# A nanobody interface with an ECF sigma factor

The target, an ECF-subfamily RNA polymerase sigma-70 factor from Actinomycetota, has the sequence: MVGEALEAQERFCAAAWPRLVGAMAHYCGDVHVAEELVQEALLRACRRWSHVSTLESPEGWTYRVAVNLANSAWRRRRAQRRARERHGPSGTVVDPDPVEDQLWVRSALRELSVEQREAVILRYLLDLSAEQAADVLGTTPGAVRARTHRAVERLRSQLRPSSVTTEEISDGQ

The starting nanobody (VHH) is: QVQLVESGGGLVQAGGSLRLSCAASGSTSNIWLMGWYRQAPGKQRELVAAIFPGGILKYADSVKGRFTLSRDNAKNTVYLQMNSLKPEDTAVYYCNVVNFGNYWGQGTQVTVSS

Predicted starting complex, target first:
Amino acid sequence: MVGEALEAQERFCAAAWPRLVGAMAHYCGDVHVAEELVQEALLRACRRWSHVSTLESPEGWTYRVAVNLANSAWRRRRAQRRARERHGPSGTVVDPDPVEDQLWVRSALRELSVEQREAVILRYLLDLSAEQAADVLGTTPGAVRARTHRAVERLRSQLRPSSVTTEEISDGQ
Amino acid sequence: QVQLVESGGGLVQAGGSLRLSCAASGSTSNIWLMGWYRQAPGKQRELVAAIFPGGILKYADSVKGRFTLSRDNAKNTVYLQMNSLKPEDTAVYYCNVVNFGNYWGQGTQVTVSS
């Protein structure tokens, strides 16, 4: 009984690790940060395995924990940066060039709202149904479908060449 | 992990055609983005064509109308039909496949002579 539960937990973690790190890397844009967040999220899943293992998507639950951790860390970093900016040298932060062709997907995802990005990742990358994604996000399947639709439409408009204008919209393809 | 096998590059005269193919094998479940990039000497790698979530096709402006991207999901293979080739299309072309990871082919040289 205990050995079987531990084996199931180990199989879950092994299968989930590359999927969750990949999803979080697309979410946050940094694979090393993604690994740290997923490691912590998986530890939390392990501590609550008797509950997590009964969920419709243990992987989805763990992904949401990782996202929540990322958002909390992001808020802390912004507060620290603003404090340091008052005392540090004035300087332009040079964002890393995406490695970028790889980050072309990440650049497109970056232009989405947090809710839209989550919907795309849950529905298209983690392959959850609207119902499963709704359970993970604490919302309705209709809301998930609407967020997914808006995300796809925004991705479509961002993939058009140059800025959108009336001429581009009426390009007539 | 995903392994990519590219083929179809070569030397062609301006106005000619080539068809690139890229077959993905290995852990190919949940492939949601497939496409082609190219890199000319001294330039940054740029997107040529891609299939995005929802079946959205994206083409670079410089190739729109001349290149056609297609996908055979049963074979996990993407094709780039390149017509009306110009010397400016000369580059190394890289297959790109994205699922939870981001994978690149070894690159295939396309040279368009005038």
């Amino acid at each position: 009984m205990v050995g079987e539960a531990l084996e199931a937990q180990e199989r879950f973690c092994a299968a989930a690790w590359p999927r969750l790190v990949g999803a979080m890397a697309h979410y946050c844009g940094d694979v090393h940060v993604a690994e740290e967040l997923v490691q912590e999220a998986l530890l939390r899943a392990c501590r609550r395995w008797s509950h997590v293992s009964t969920l419709e998507s243990p992987e989805g639950w763990t992904y949401r924990v990782a996202v929540n951790l990322a958002n909390s860390a992001w808020r802390r970093r912004r507060a620290q940066r603003r404090a340091r900016e008052r005392h540090g040298p004035s300087g332009t932060v040079v964002d890393p060039d995406p490695v970028e062709d790889q980050l072309w997907v990440r650049s497109a995802l970056r232009e989405l709202s947090v809710e839209q990005r989550e919907a795309v990742i849950l529905r298209y990358l983690l392959d959850l149904s609207a119902e499963q994604a709704a359970d993970v996000l604490g919302t309705t399947p209709g809301a998930v479908r609407a967020r997914t639709h808006r995300a796809v439409e925004r991705l479509r408009s961002q993939l058009r060449p140059s800025s959108v204008t009336t001429e581009e919209i009426s390009d007539g393809q | 992990q995903v392994q990519l096998v590219e083929s179809g590059g070569g030397l062609v005269q301006a106005g000619g055609s080539l068809r690139l193919s890229c077959a993905a094998s290995g852990s190919t479940s949940n492939i949601w983005l497939m496409g082609w990039y190219r890199q000319a000497p001294g330039k940054q790698r740029e997107l040529v064509a891609a299939i995005f979530p929802g079946g959205i096709l994206k083409y670079a402006d410089s190739v729109k109308g001349r290149f056609t991207l297609s996908r055979d999901n049963a074979k996990n293979t993407v094709y780039l039909q390149m017509n009306s080739l110009k010397p400016e299309d000369t580059a190394v072309y890289y297959c790109n496949v994205v699922n939870f990871g981001n994978y690149w082919g070894q690159g295939t040289q396309v040279t368009v002579s005038s």

The site is mostly helical. It combines a hydrophobic surface, including target W104, V105, Y124, L125 and L159, with polar residues such as R19 and H26. Numbering is sequential along each chain and follows no antibody scheme.

Nothing here is measured: the structures are predicted, and each effect is judged by a model's score for the interface. Each mutant is built on, and compared with, the best design so far, called the reference. Swaps always refer to the nanobody.

## CDR2 and the neighbouring loops

The first mutant, A50L+K58D, changes two CDR2 residues: A50 grazes target W104, while K58 lies against target W104 and L159. The modelled interface deteriorates sharply. No reliable pose emerges, so crowding by leucine and the reversal of charge are both only possible explanations.

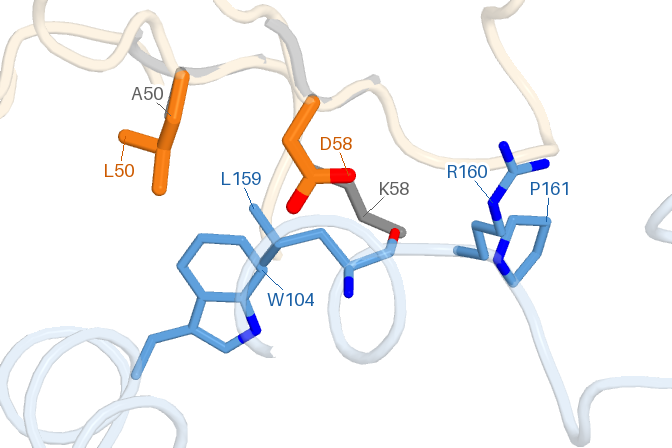
A50L+K58D, laid onto the reference pose near target W104 and L159, with old side chains gray, new ones orange and target residues blue. Throughout, dashed lines are the polar contacts of just the one model drawn; some don't hold up in repeat predictions, and the text doesn't count them.

In G54S+N99A, the glycine lightly touches target Y124, and the backbone of N99, in CDR3, hydrogen-bonds to target H26. The mutant is far inferior by the score and cannot be placed with confidence. Glycine and asparagine both tolerate unusual backbone angles, so either swap might distort its loop.

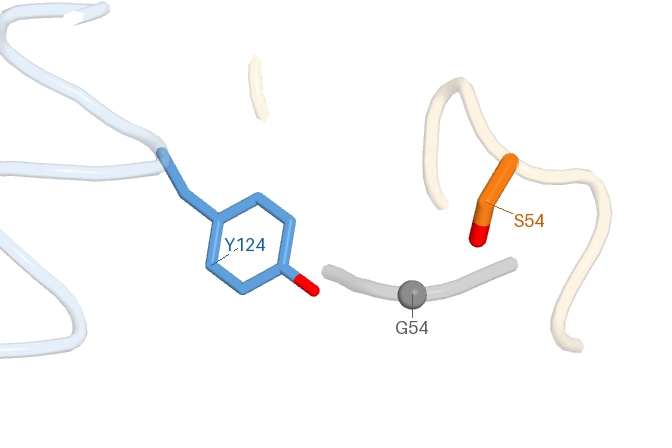
G54S, laid onto the reference pose beside target Y124.

V98Y+F100T alters CDR3, where V98 skims target H26 and V105, and F100 rests on target R19, L125 and L126. The modelled interface deteriorates. In a shifted pose, Y98 hydrogen-bonds to H26, but N99 no longer does, and T100 misses L126. Threonine may be too small to replace the ring.

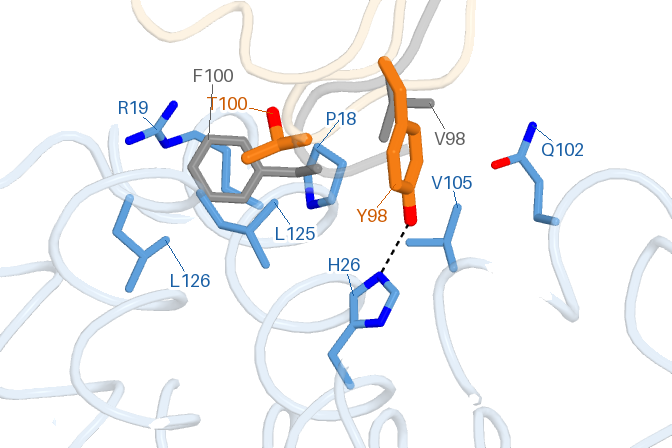
V98Y+F100T among target R19, H26, L125 and L126.

N30, in CDR1, hydrogen-bonds to target R19, and P53, in CDR2, sits on target Y124. Swapping both, as N30T+P53Q, gives an inferior score. With no dependable pose, the contacts cannot explain why.

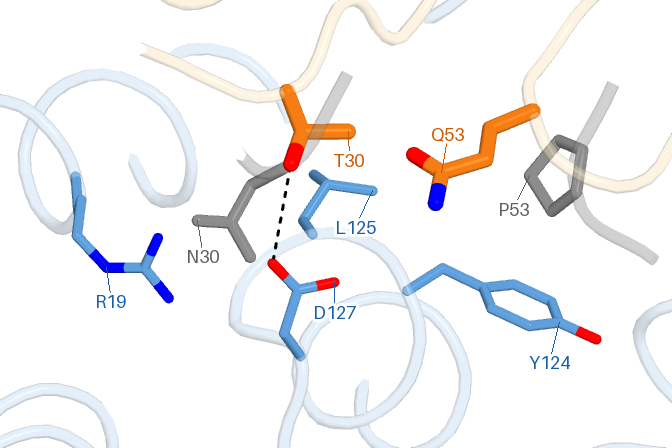
N30T+P53Q near target R19 and Y124.

N30S+K58L changes the same partner of target R19, along with the lysine lying on target W104 and L159. The score is far inferior, and the pose is uncertain. Serine has less reach than asparagine and leucine lacks lysine's charge, but their effects cannot be separated.

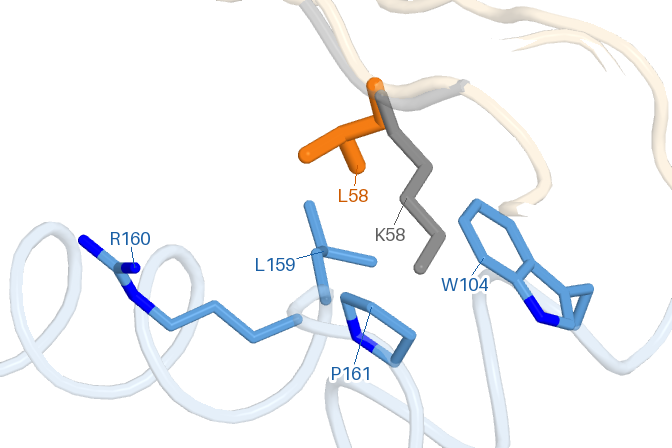
K58L, laid onto the reference pose near target W104 and L159.

## The patch around target R19

F100M is a single swap of the ring that contacts target R19, L125 and L126. The modelled interface deteriorates severely, leaving no credible pose. Methionine is also hydrophobic, which suggests that the patch needs phenylalanine's flat, rigid shape as well as its nonpolar character.

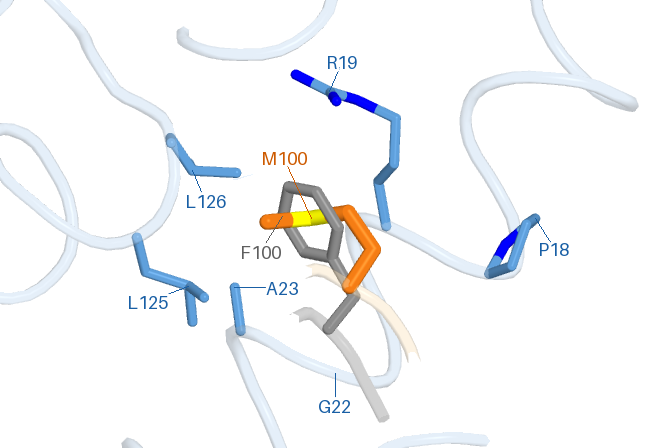
F100M near target R19, L125 and L126.

N30H+N102Y pairs a swap at the hydrogen bond to target R19 with one at a CDR3 residue lacking any stable contact. The score is essentially unchanged. H30 keeps the bond, reaches target D127 and bonds to the target L125 backbone, while Y102 meets target H26, L103 and R106. Nanobody W32 loses target V105, which may offset these gains. Extra contacts need not mean a superior design.

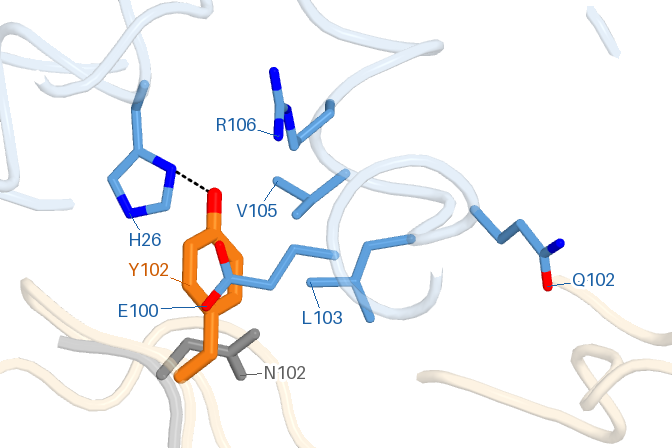
N102Y near target H26, L103 and R106.

P53H+K58R replaces the proline on target Y124 and the lysine on target W104 and L159. This mutant is far inferior by the score and has no convincing pose. Arginine preserves the positive charge, so charge at position 58 is not enough to sustain this pair.

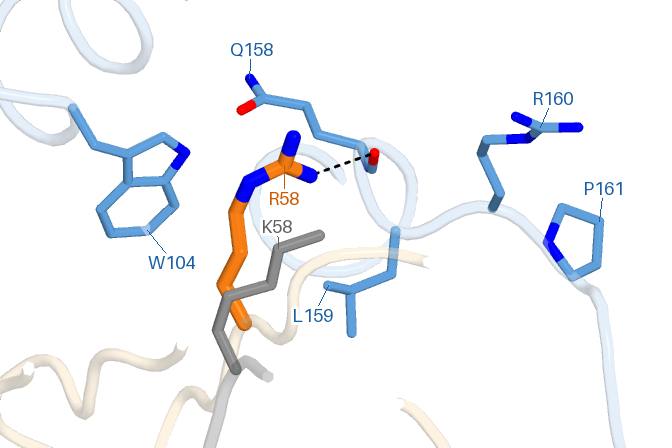
K58R near target W104 and L159.

N30I+N102R again changes the partner of target R19 and the unengaged CDR3 asparagine. The modelled interface deteriorates greatly, and the nanobody finds no settled position. Isoleucine cannot hydrogen-bond through its side chain, and arginine might be repelled by target R106; either could contribute.

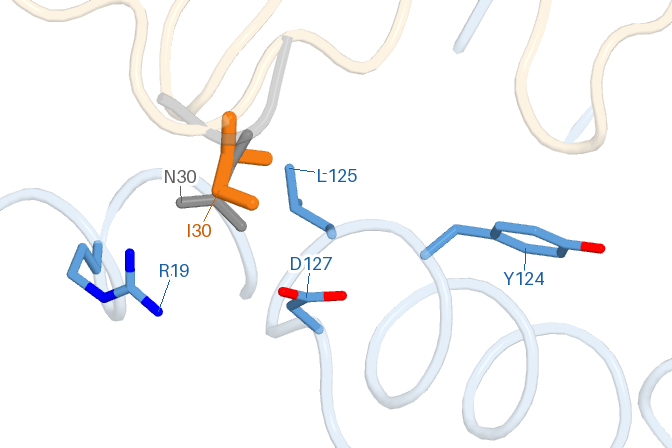
N30I, laid onto the reference pose near target R19 and D127.

## CDR3 and its partners

In G55E+V98E, the glycine has no lasting contact, and the valine only brushes target H26 and V105. The mutant is superior by the score and becomes the reference. E98 hydrogen-bonds to H26, while E55 has no steady partner. Nanobody Y37 and A50 engage target W104 and I56 reaches target L159, although W32, L33 and F52 each lose a contact. The gain may reflect this rearrangement and cannot be assigned to either swap.

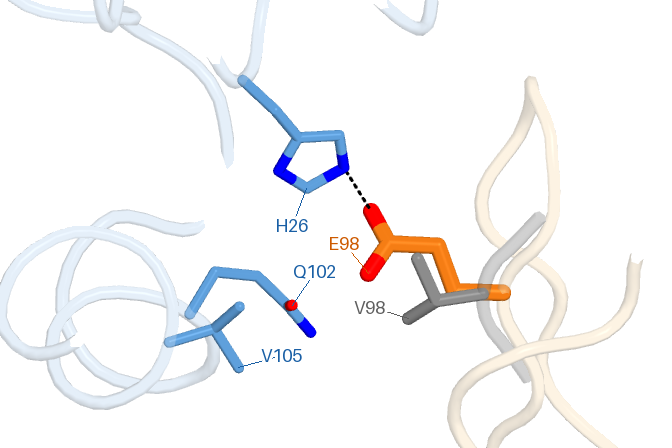
V98E near target H26, Q102 and V105.

E98D+F100D shortens the glutamate bonded to target H26 and replaces the ring, which now covers target P18, R19, L125 and L126. The modelled interface deteriorates markedly. The pose moves, and D98 retains its bond, but D100 holds only R19. A carboxylate probably suits the leucine surface poorly, even with an arginine nearby.

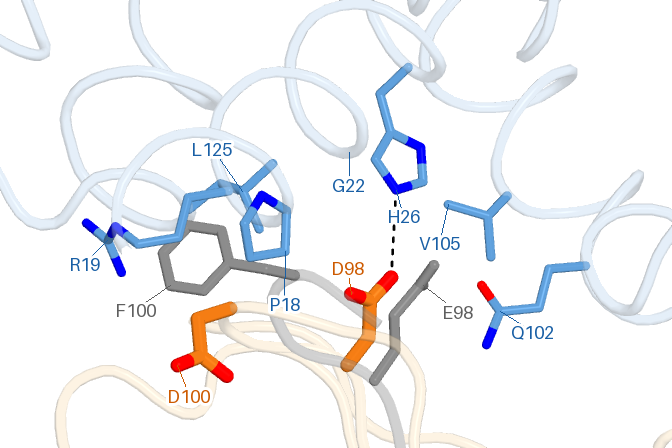
E98D+F100D near target R19, H26 and L125.

I56L+F100W changes that ring again, together with the CDR2 isoleucine lying on target V152, L155, R156 and L159. The result is inferior by the score. L56 keeps all these partners in a shifted pose, whereas W100 loses both L125 and L126. The larger ring seems not to fit, although it is not tested alone.

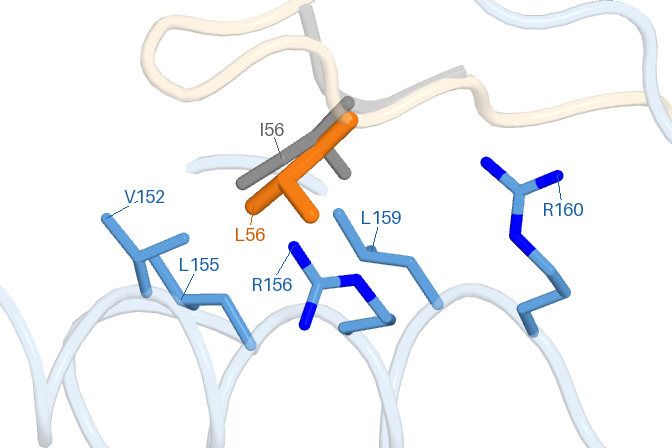
I56L against target V152, L155, R156 and L159.

L57M+F100N combines a residue at the fringe of target L159 with the same phenylalanine on the target's P18–R19 and L125–L126 patch. The modelled interface deteriorates. M57 makes no consistent contact, N100 retains only R19, and nanobody N30 loses a bond to the target L125 backbone. Lost hydrophobic cover is again a plausible cause.

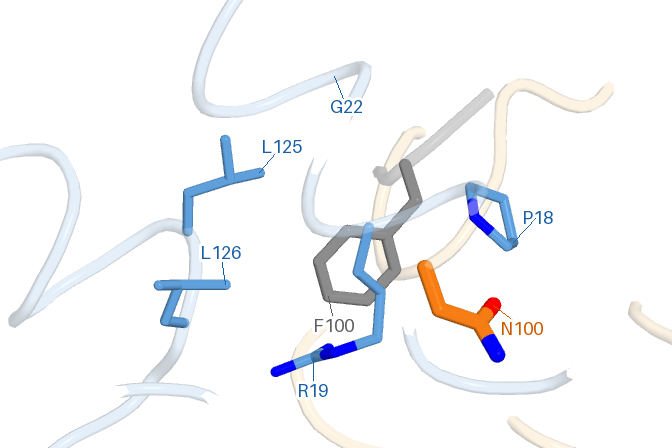
F100N near target P18, R19, L125 and L126.

## The surface around target Y124

P53H+I56T changes the proline on target Y124 and the isoleucine spanning target V152, L155, R156 and L159. The score stays about level. The pose shifts, with H53 still on Y124 and T56 keeping only V152 and R156; new contacts from nanobody W32 and L33 may compensate. Histidine is tolerated here, which casts suspicion on K58R in the earlier pair, though the reference has since changed.

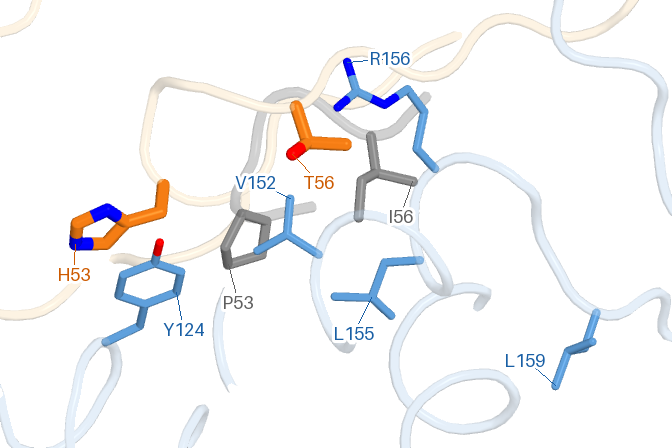
P53H+I56T near target Y124, V152 and R156.

N30V+W32L alters CDR1, where N30 bonds to target R19 and the L125 backbone, and W32 spreads across target H26, I121, Y124 and L125. The mutant is inferior by the score. V30 touches target L125 and D127 without hydrogen bonds, and L32 reaches only target V105. The pose moves, and the salt bridge from framework R45 to target D101 breaks. Both the lost bonds and the lost aromatic surface could matter.

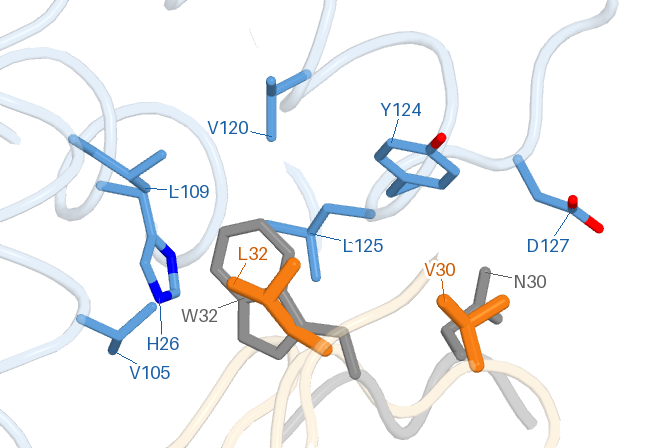
N30V+W32L near target H26, V105, Y124, L125 and D127.

P53V changes only the proline resting on target Y124. The modelled interface improves, and this mutant is the new reference. Valine stays on Y124, while neighbouring F52 gains target W104, V105 and L109, and G54 gives up a backbone bond to target R156. Removing proline's constraint may let F52 settle while preserving a small nonpolar contact at position 53.

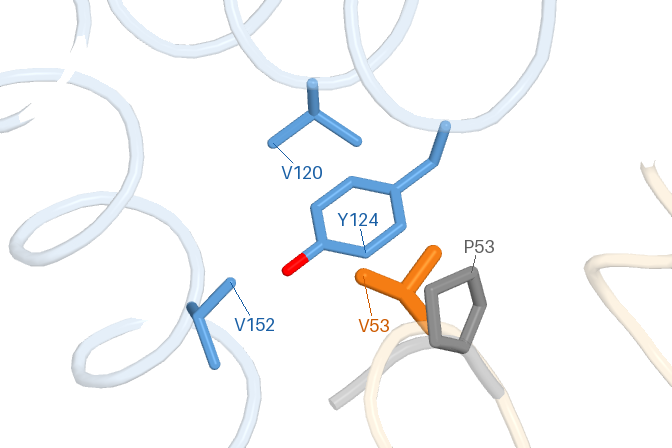
P53V near target V120, Y124 and V152.

In I31F+I56V, I31 has no regular partner, and I56 contacts target V152, L155, R156 and L159. The mutant is superior by the score and is carried forward. F31 also stays unengaged, and V56 releases V152. Nanobody E55 now lies on V152 and hydrogen-bonds to target Y124, while V53 reaches L155. The smaller valine may make room for them, but an indirect effect of F31 remains possible.

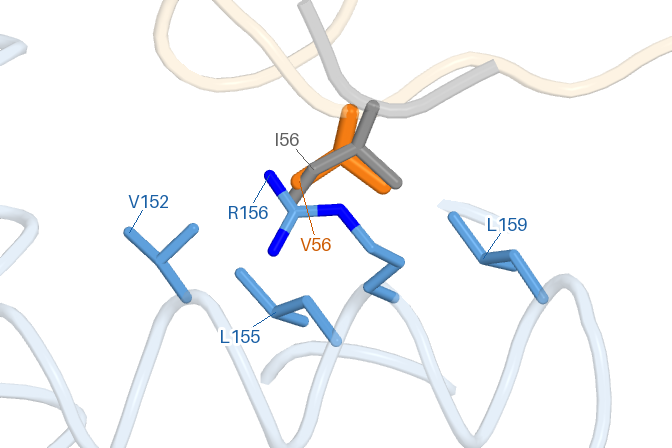
I56V near target V152, L155, R156 and L159.

E98S replaces the glutamate that hydrogen-bonds to target H26. The score hardly moves, and the reference is retained. S98 merely grazes target Q102, while new contacts appear elsewhere, including a bond from nanobody S29 to target R19. The bond to H26 therefore seems dispensable in this setting.

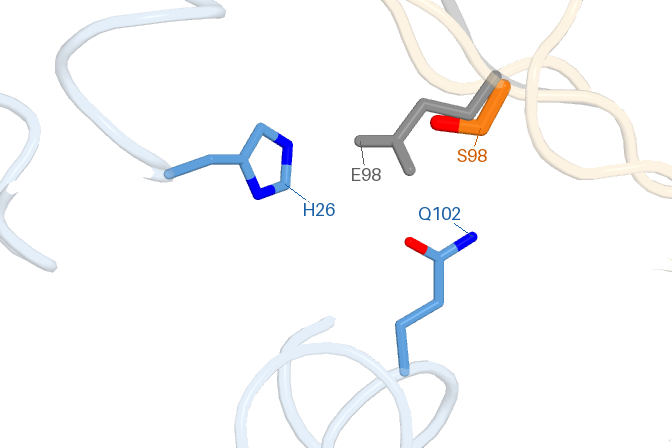
E98S near target H26 and Q102.

## What the target wants from a binder

The best design carries I31F+P53V+G55E+I56V+V98E. It is far superior to the start by the score, and its interface is predicted with confidence.

Its sequence is: QVQLVESGGGLVQAGGSLRLSCAASGSTSNFWLMGWYRQAPGKQRELVAAIFVGEVLKYADSVKGRFTLSRDNAKNTVYLQMNSLKPEDTAVYYCNVENFGNYWGQGTQVTVSS

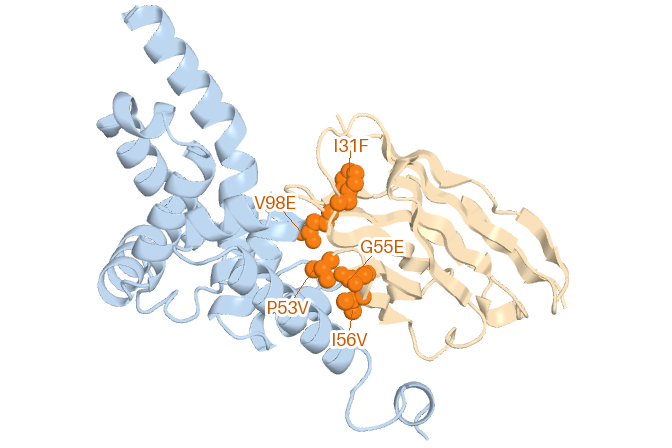
The final complex, with the target pale blue, the nanobody pale orange and side chains that differ from the start as orange spheres.

The predictions favor aromatic side chains on the target's hydrophobic patches. The clearest case is nanobody F100, on target P18, R19, L125 and L126: every mutant replacing it is inferior, including the lone swap to methionine. Nanobody W32 covers target Y124, L125 and their neighbours, and F52 spans target W104, V105, L109 and L155.

In CDR2, the predictions favor compact nonpolar residues, with valine at 53 and, less certainly, at 56. Beside them, E55 bonds to target Y124 and forms a salt bridge with target R156. The framework contributes as well, with L47 on target W104 and with Y37 and R45 at target D101.

Nanobody K58 is best kept against target W104 and L159, and position 30 appears to suit a hydrogen-bonding residue with the reach of asparagine or histidine, although both lessons rest on paired swaps. Position 98 accepts glutamate or serine. The swaps to avoid, on these predictions, are those that remove the lysine at 58, shrink the ring at 32, or put a polar, flexible or bulkier side chain at 100.